The target is a DUF3806 domain-containing protein from Burkholderiales, possibly a single domain of it.

Target sequence: MKTIADAVLEARALAAQREWQLPTQTTLDEAQRLLDLVSADWPAPDVQAQANGGVALEWEVGAHGWLTLIVLGQATVEHAAVIAGDEYGLTEPFADVLPGWAQELLQRLHQTEANTAPQTSPKTSAKTHKRKPTLQ

Starting nanobody, numbered sequentially along the chain: QVQLQESGGGSVQAGGSLRLSCVASGSTSSIILMDWYRQAPGKQRELVAGIFSDGSTEYGDFVKGRFTISRDNAKNTVYLQMDSLKPEDTAVYYCAAGAIGRAGLERAYWGHGTQVTVSS

The two are predicted to dock like this:
């Protein structure tokens, strides 16, 4: 399972040669806080550095779905997911507690019993982050 | 998800040649760039060569024409032909892929590396 430290080492190589942005210390602090919060109740995520300097925590449960939580040092968590065929995407404020939709999607992905019938979070297209224009 | 597996490393005398292979599996259609990096003890990883989906290539300055990157799309395999090897080329060589991942975000995937040792 890739850790935050592993992701930083990999991002450093890409920053030097492929114009990836290194995560800031603020982003790394947010990633660690988020990781600590999810580790209390959920399986360990795979950690991925992003080209824009973000850090993503990722889960996948077979064909049932996947969830990605992304921090970028802006006191927010962005989520993107496909679970049981439904798409999810939203950004929520983040400080010291797991945001409400992040917690809800973790529950749905790991199939904990829900209190109500399926409901919709705002479904949005995933934001696309491309490598810098040198990718042609 | 993309998984990468390197092979072809080993020990060789200076002036010799090796050919590294990197096989990609999983969501390989999302790959837009395949790179070789290397890391010697105590040094940072550095780009050796890269090949883009359009077939264009680039090389690290230290290569100076000694190495050639190539690709076999049918096998999802990228090769690094290394000729005129020097002891300074001793390192762990890593395959890396740039891909468009979940949520349309660019991702990097890395192999576990293969050791290349060049004796004087």
């Amino acid at each position: 399972m890739k850790t935050i430290a592993d992701a930083v080492l990999e991002a450093r190589a890409l920053a030097a040669q492929r114009e990836w942005q290194l995560p800031t210390q603020t982003t790394l602090d947010e990633a660690q806080r988020l990781l600590d919060l999810v580790s209390a109740d959920w399986p360990a995520p795979d950690v991925q550095a992003q080209a824009n300097g973000g850090v993503a925590l990722e889960w996948e449960v077979g064909a049932h779905g996947w969830l990605t939580l992304i921090v970028l040092g802006q006191a927010t968590v962005e989520h993107a997911a496909v679970i049981a065929g439904d798409e999810y995407g939203l950004t929520e404020p983040f400080a010291d507690v797991l945001p409400g939709w992040a917690q809800e999607l973790l529950q749905r992905l790991h199939q904990t019993e829900a209190n109500t019938a399926p409901q919709t979070s705002p479904k949005t297209s995933a934001k696309t982050h491309k490598r810098k224009p040198t990718l042609q | 998800q993309v998984q990468l597996q390197e092979s072809g490393g080993g020990s060789v005398q200076a002036g010799g040649s090796l050919r590294l292979s990197c096989v990609a599996s999983g969501s390989t259609s999302s790959i837009i760039l395949m790179d070789w990096y290397r890391q010697a003890p105590g040094k940072q990883r550095e780009l050796v060569a890269g090949i883009f989906s359009d077939g264009s290539t680039e090389y690290g300055d230290f290569v100076k024409g000694r190495f050639t990157i190539s690709r076999d799309n049918a096998k999802n395999t990228v090769y690094l032909q290394m000729d005129s090897l020097k002891p300074e080329d001793t390192a762990v060589y890593y395959c890396a892929a740039g891909a468009i991942g979940r949520a349309g975000l660019e991702r990097a995937y890395w192999g576990h590396g293969t050791q290349v040792t060049v004796s004087s």

All structures and binding outcomes here are computed predictions, and none has been checked by experiment.

The first mutant, S30N in the binder's CDR1, left predicted binding essentially unchanged. Neither serine nor asparagine made a lasting contact with the target. The pose shifted and binder L105 settled against target Q50 and I70, but with no net benefit, so the starting design remained the template.

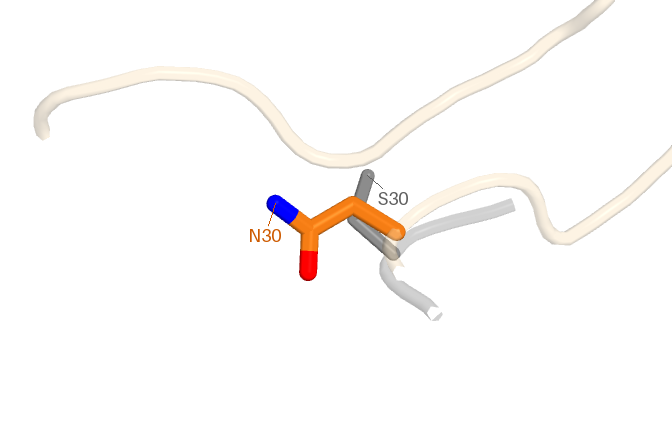
The S30N site, with no target residue close enough to draw; close-ups show the old side chain in gray, the new one in orange and target residues in blue. Here and below, any dashes link polar atoms that lie close in one sampled model; the discussion ignores those that don't recur across predictions.

A103V, in CDR3, ranked worse than the template. The alanine had only grazed target W66, A80 and K127, and with valine the complex could not be modelled reliably. A side chain branched so near the backbone may be hard to fit where the loop passes over this surface.

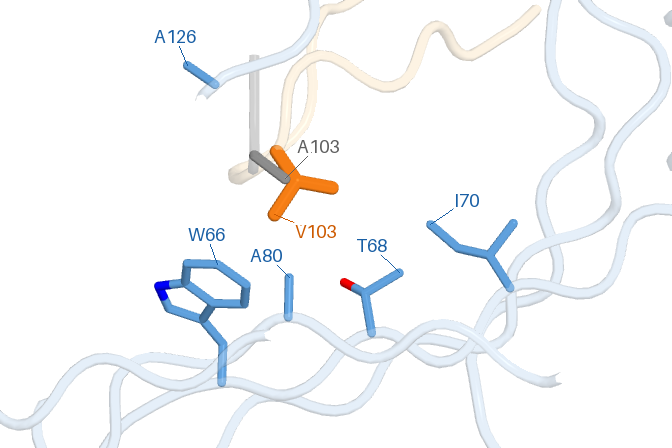
A103V with target W66, T68, I70 and A80.

The CDR3 replacement L105W gave a poorer predicted binder. Leucine had rested against target H129, whereas the tryptophan mutant had no dependable binding mode. Both residues are hydrophobic, so the size and rigidity of the indole ring were the likelier problem.

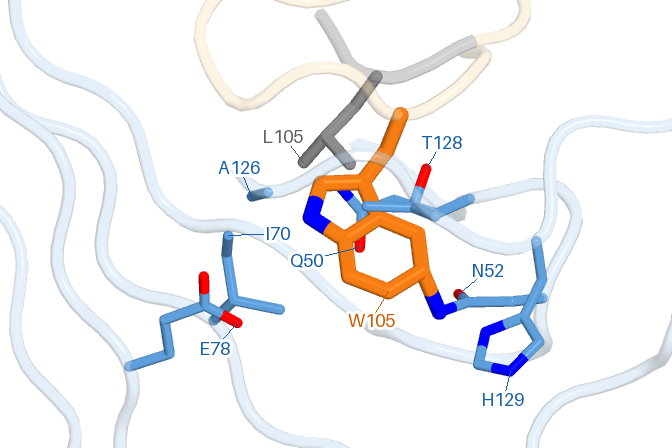
L105W with target Q50, I70 and H129 among the surrounding residues.

With R107S, also in CDR3, predicted affinity was far lower. The arginine had formed a salt bridge with E58 on a target strand. Serine has neither the charge nor the reach to do so, and the binder's placement became uncertain, which suggests that this ion pair helped anchor the loop.

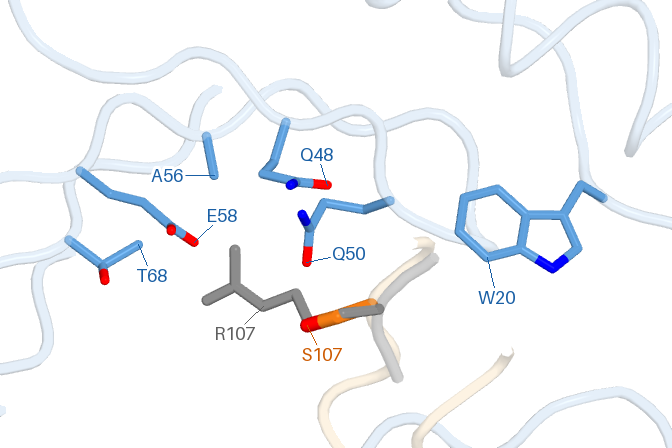
R107S laid onto the template's pose, with target W20, Q48, Q50 and E58.

G50A, in CDR2, came out far behind in the prediction. The glycine had just brushed target R18, and adding a single methyl group left no convincing complex. R18 formed salt bridges with binder D35 and E58, so the space left by glycine may be what let it reach those acids.

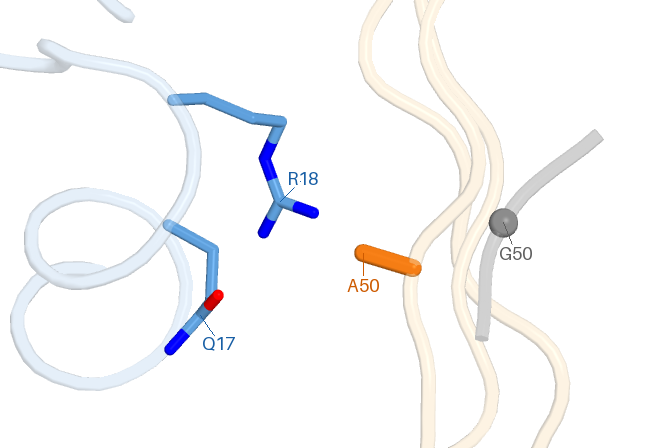
G50A beside target Q17 and R18.

Predicted binding was sharply reduced by R102K in CDR3. Arginine had paired with target E60 while lying against target W66, and the lysine mutant could not be placed with any certainty. Positive charge alone was evidently insufficient. The flat guanidinium group of arginine can hydrogen-bond to a carboxylate and lie along an aromatic ring at once, which lysine's small amino group probably could not reproduce.

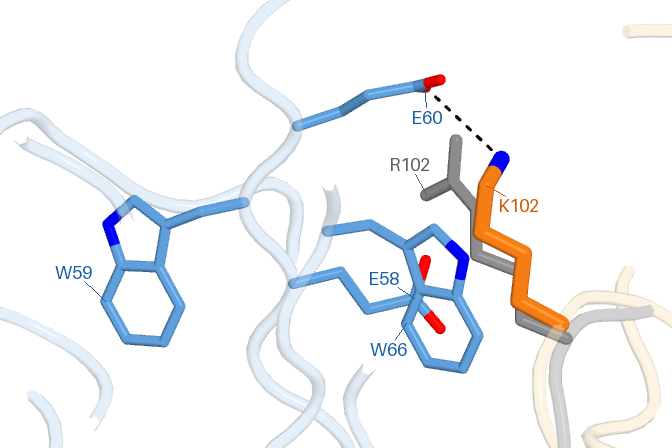
R102K with target E58, W59, E60 and W66.

G98L, near the start of CDR3, ranked far better. Glycine had made no persistent contact, but in a shifted pose the leucine nestled against target L14, R18 and W20, where a helix gives way to a loop. Leucine, tryptophan and the aliphatic stem of arginine together offer a nonpolar patch, and covering it probably explains the gain. This mutant became the template.

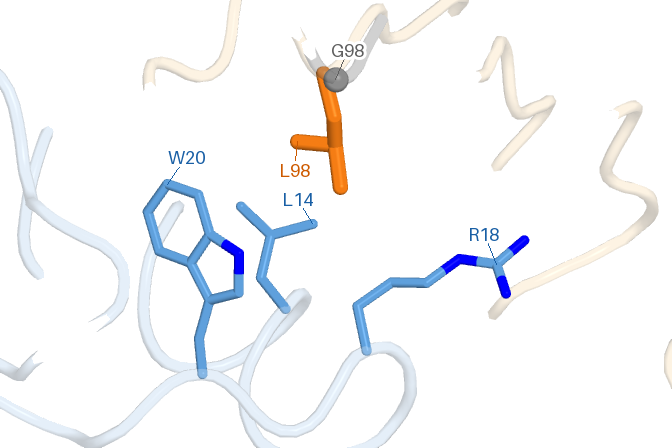
G98L with target L14, R18 and W20.

On that background, the CDR3 replacement A108W lowered predicted affinity. Alanine had sat against target W20. Tryptophan kept that contact, extended to target E10, L14 and R18, and made a backbone hydrogen bond to target K2. However, the pose moved, and although binder R102 drew closer to target E60, binder L98 lost its contact with target R18 and binder E106 its packing against target A51. The large ring seems to have competed for a patch that L98 already served, gaining contacts at its neighbors' expense.

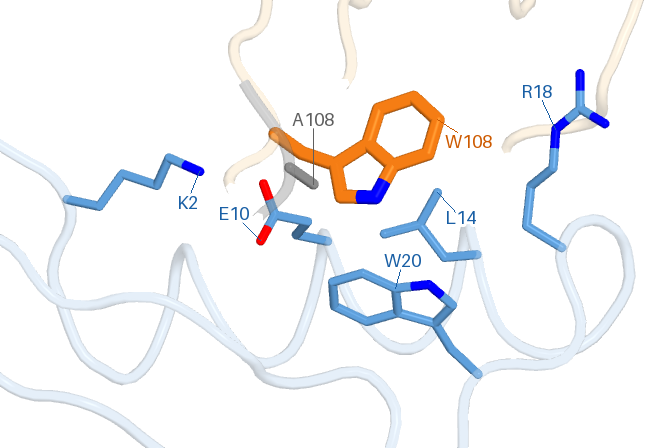
A108W with target K2, E10, L14, R18 and W20.

Y109D, at the end of CDR3, was a much poorer predicted binder. The tyrosine had no stable contact with the target, yet the aspartate mutant yielded no trustworthy complex, so direct contacts do not explain the result. The ring may have supported the loop's shape, or the new negative charge may have been unwelcome near target D46.

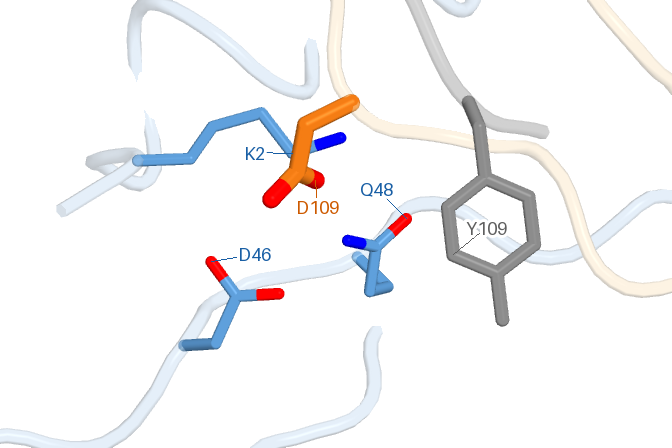
Y109D laid onto the template's pose, with target K2, D46 and Q48.

D35Q, in CDR1, ranked far below the template. Aspartate had made a salt bridge with target R18, and with glutamine the prediction no longer settled on a clear binding mode. A longer, neutral amide can still hydrogen-bond, but it cannot balance the arginine's charge, which was the likely requirement here.

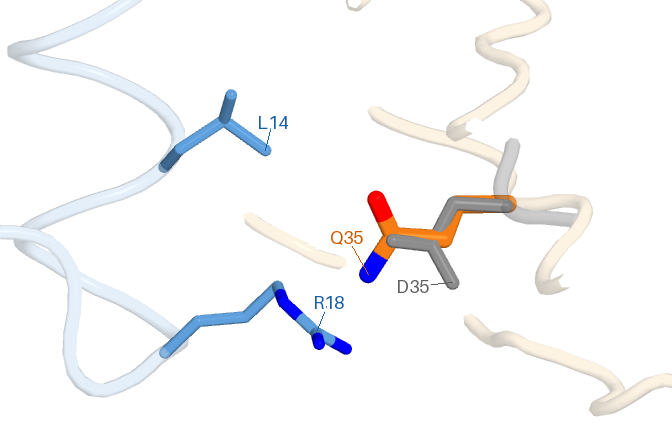
D35Q with target L14 and R18.

The CDR3 mutant G101K came out behind in the prediction. Neither residue engaged the target consistently. The pose shifted and binder R107 gained a salt bridge with target D46, so the contacts offer no clear reason for the decline. The loop may rely on glycine's backbone flexibility just ahead of R102.

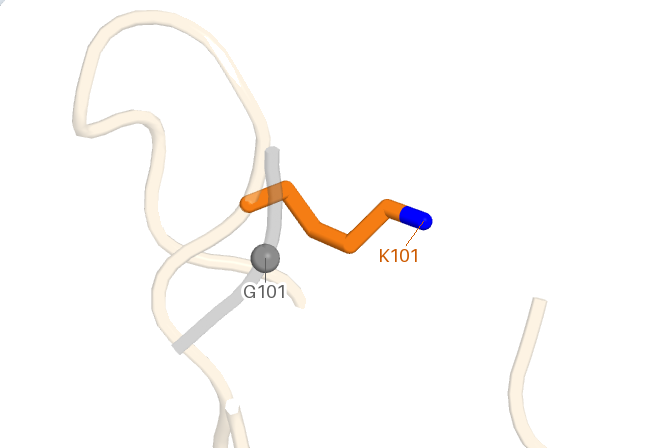
The G101K site, with no target residue close enough to draw.

D35F, in CDR1, greatly reduced predicted binding. Phenylalanine lay against target L14 and gave up the salt bridge to target R18, and binder E58 lost its own bridge to that arginine. Binder E106 also lost its packing on target A51, as did binder W110 on target L14. New hydrogen bonds, from binder Y37 to the target A13 backbone and from binder E106 to target W20, did not compensate, nor did a salt bridge between binder R107 and target D46. Together with D35Q, this pointed to a need for negative charge at position 35.

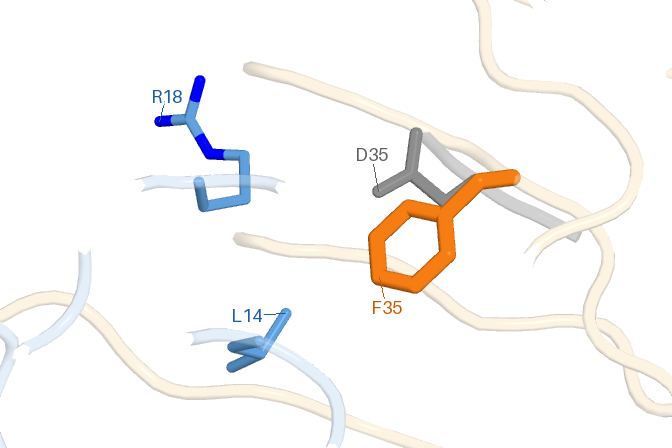
D35F with target L14 and R18.

For G50Y in CDR2, predicted affinity was much lower. Glycine's light touch on target R18 gave way to a complex too uncertain to interpret. Since both a methyl group and a large ring fared badly here, the position probably has no room for a side chain, or needs a backbone conformation that glycine adopts most easily.

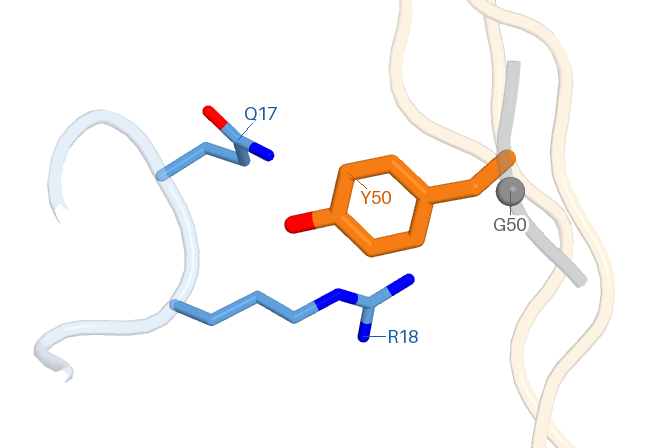
G50Y beside target Q17 and R18.

L33I, in CDR1, came out ahead in the prediction. Isoleucine lay against target R18 just as leucine had. Elsewhere, binder framework residue Y37 gained contact with target L14, while binder R107 moved near the like charge of target K2. Moving the branch point may have refined the fit around the helix enough to outweigh any repulsion. The template now carried G98L and L33I.

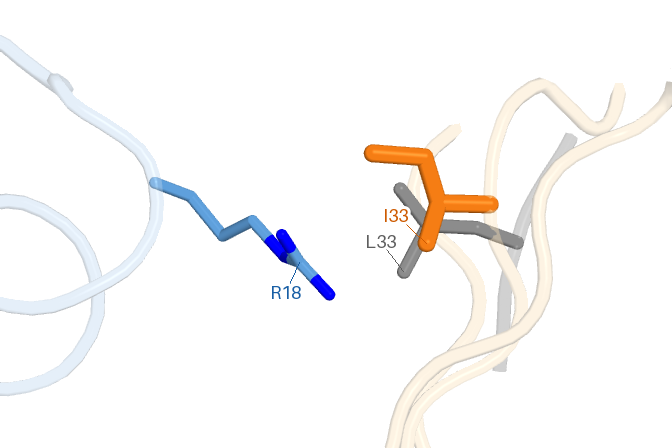
L33I next to target R18.

Predicted binding improved with E58D in the binder's CDR2. Aspartate preserved the salt bridge that glutamate had made with target R18. Binder L105 gained contact with target I70, and binder Y37 lost contact with target Q17. The shorter, less flexible acid may have held the arginine in a better geometry, and the replacement was added to the template.

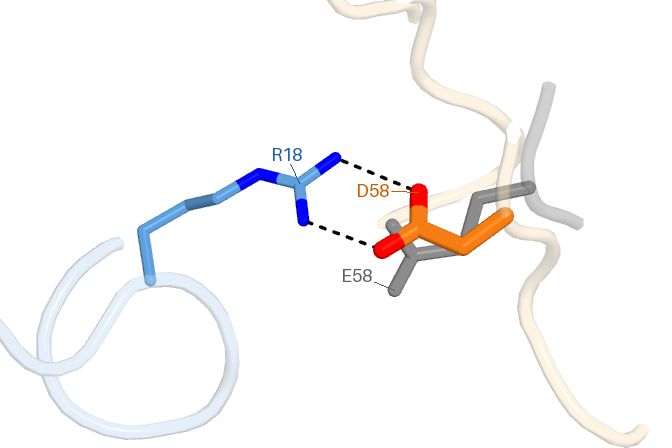
Binder E58D next to target R18.

E106P, in CDR3, was a poorer predicted binder than this template. Glutamate had hydrogen-bonded to target W20, rested against target A51 and shared a backbone-to-backbone hydrogen bond with it. Proline made only a glancing contact with target Q50, and a new contact between binder R45 and target A13 did not offset the loss. Proline lacks both a polar side chain and a backbone NH, and it restricts the loop, any of which could have contributed.

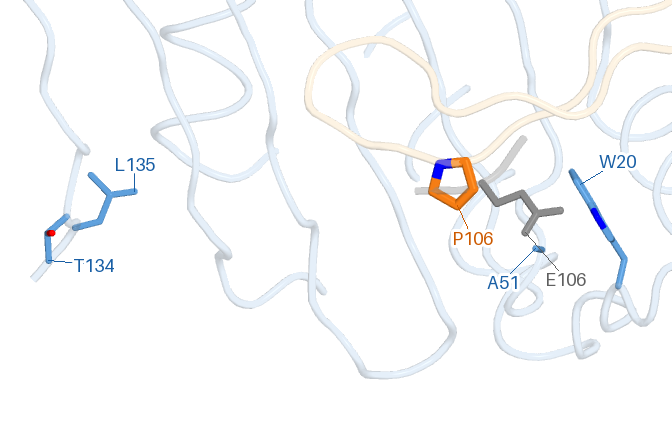
E106P with target W20, A51, T134 and L135.

The best design overall combined L33I, E58D and G98L. It ranked far better than the starting nanobody, and its interface was predicted with confidence.

Final sequence: QVQLQESGGGSVQAGGSLRLSCVASGSTSSIIIMDWYRQAPGKQRELVAGIFSDGSTDYGDFVKGRFTISRDNAKNTVYLQMDSLKPEDTAVYYCAALAIGRAGLERAYWGHGTQVTVSS

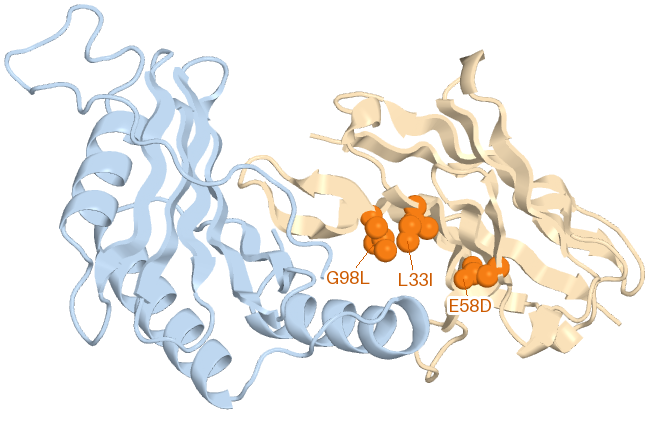
The whole final complex, with the target in pale blue, the binder in pale orange and the side chains that differ from the start as orange spheres.

The predictions favored a binder built around target R18. That arginine was held by acids at binder positions 35 and 58, with aspartate preferred to glutamate at 58, and flanked by the aliphatic side chains of I33, L47 and L98. Leucine at 98, which also covered target L14, brought the largest predicted gain, while position 50 did best with no side chain. The binder's framework completed the hold on the helix, with Y37 against target L14, L47 against target Q17, and W110 both touching and hydrogen-bonding to target E10.

On the target's strands and adjoining loops, the models favored arginines at binder 102, for target E60 and W66, and at binder 107, for target E58 and Q48. Modest nonpolar residues suited the positions around them: binder A103 on target T68, L105 on Q50 and I70, and A108 on W20. Binder E106 supplied hydrogen bonds to target W20 and the A51 backbone.

The predictions argued against neutralizing binder position 35, replacing either of those arginines, enlarging 50, 103, 105 or 108, and placing proline at 106. G101 and Y109 were also best kept, despite making no steady contact. Added bulk helped where an uncovered nonpolar patch lay within reach, and otherwise the predicted gains came from small adjustments that preserved the existing chemistry around target R18.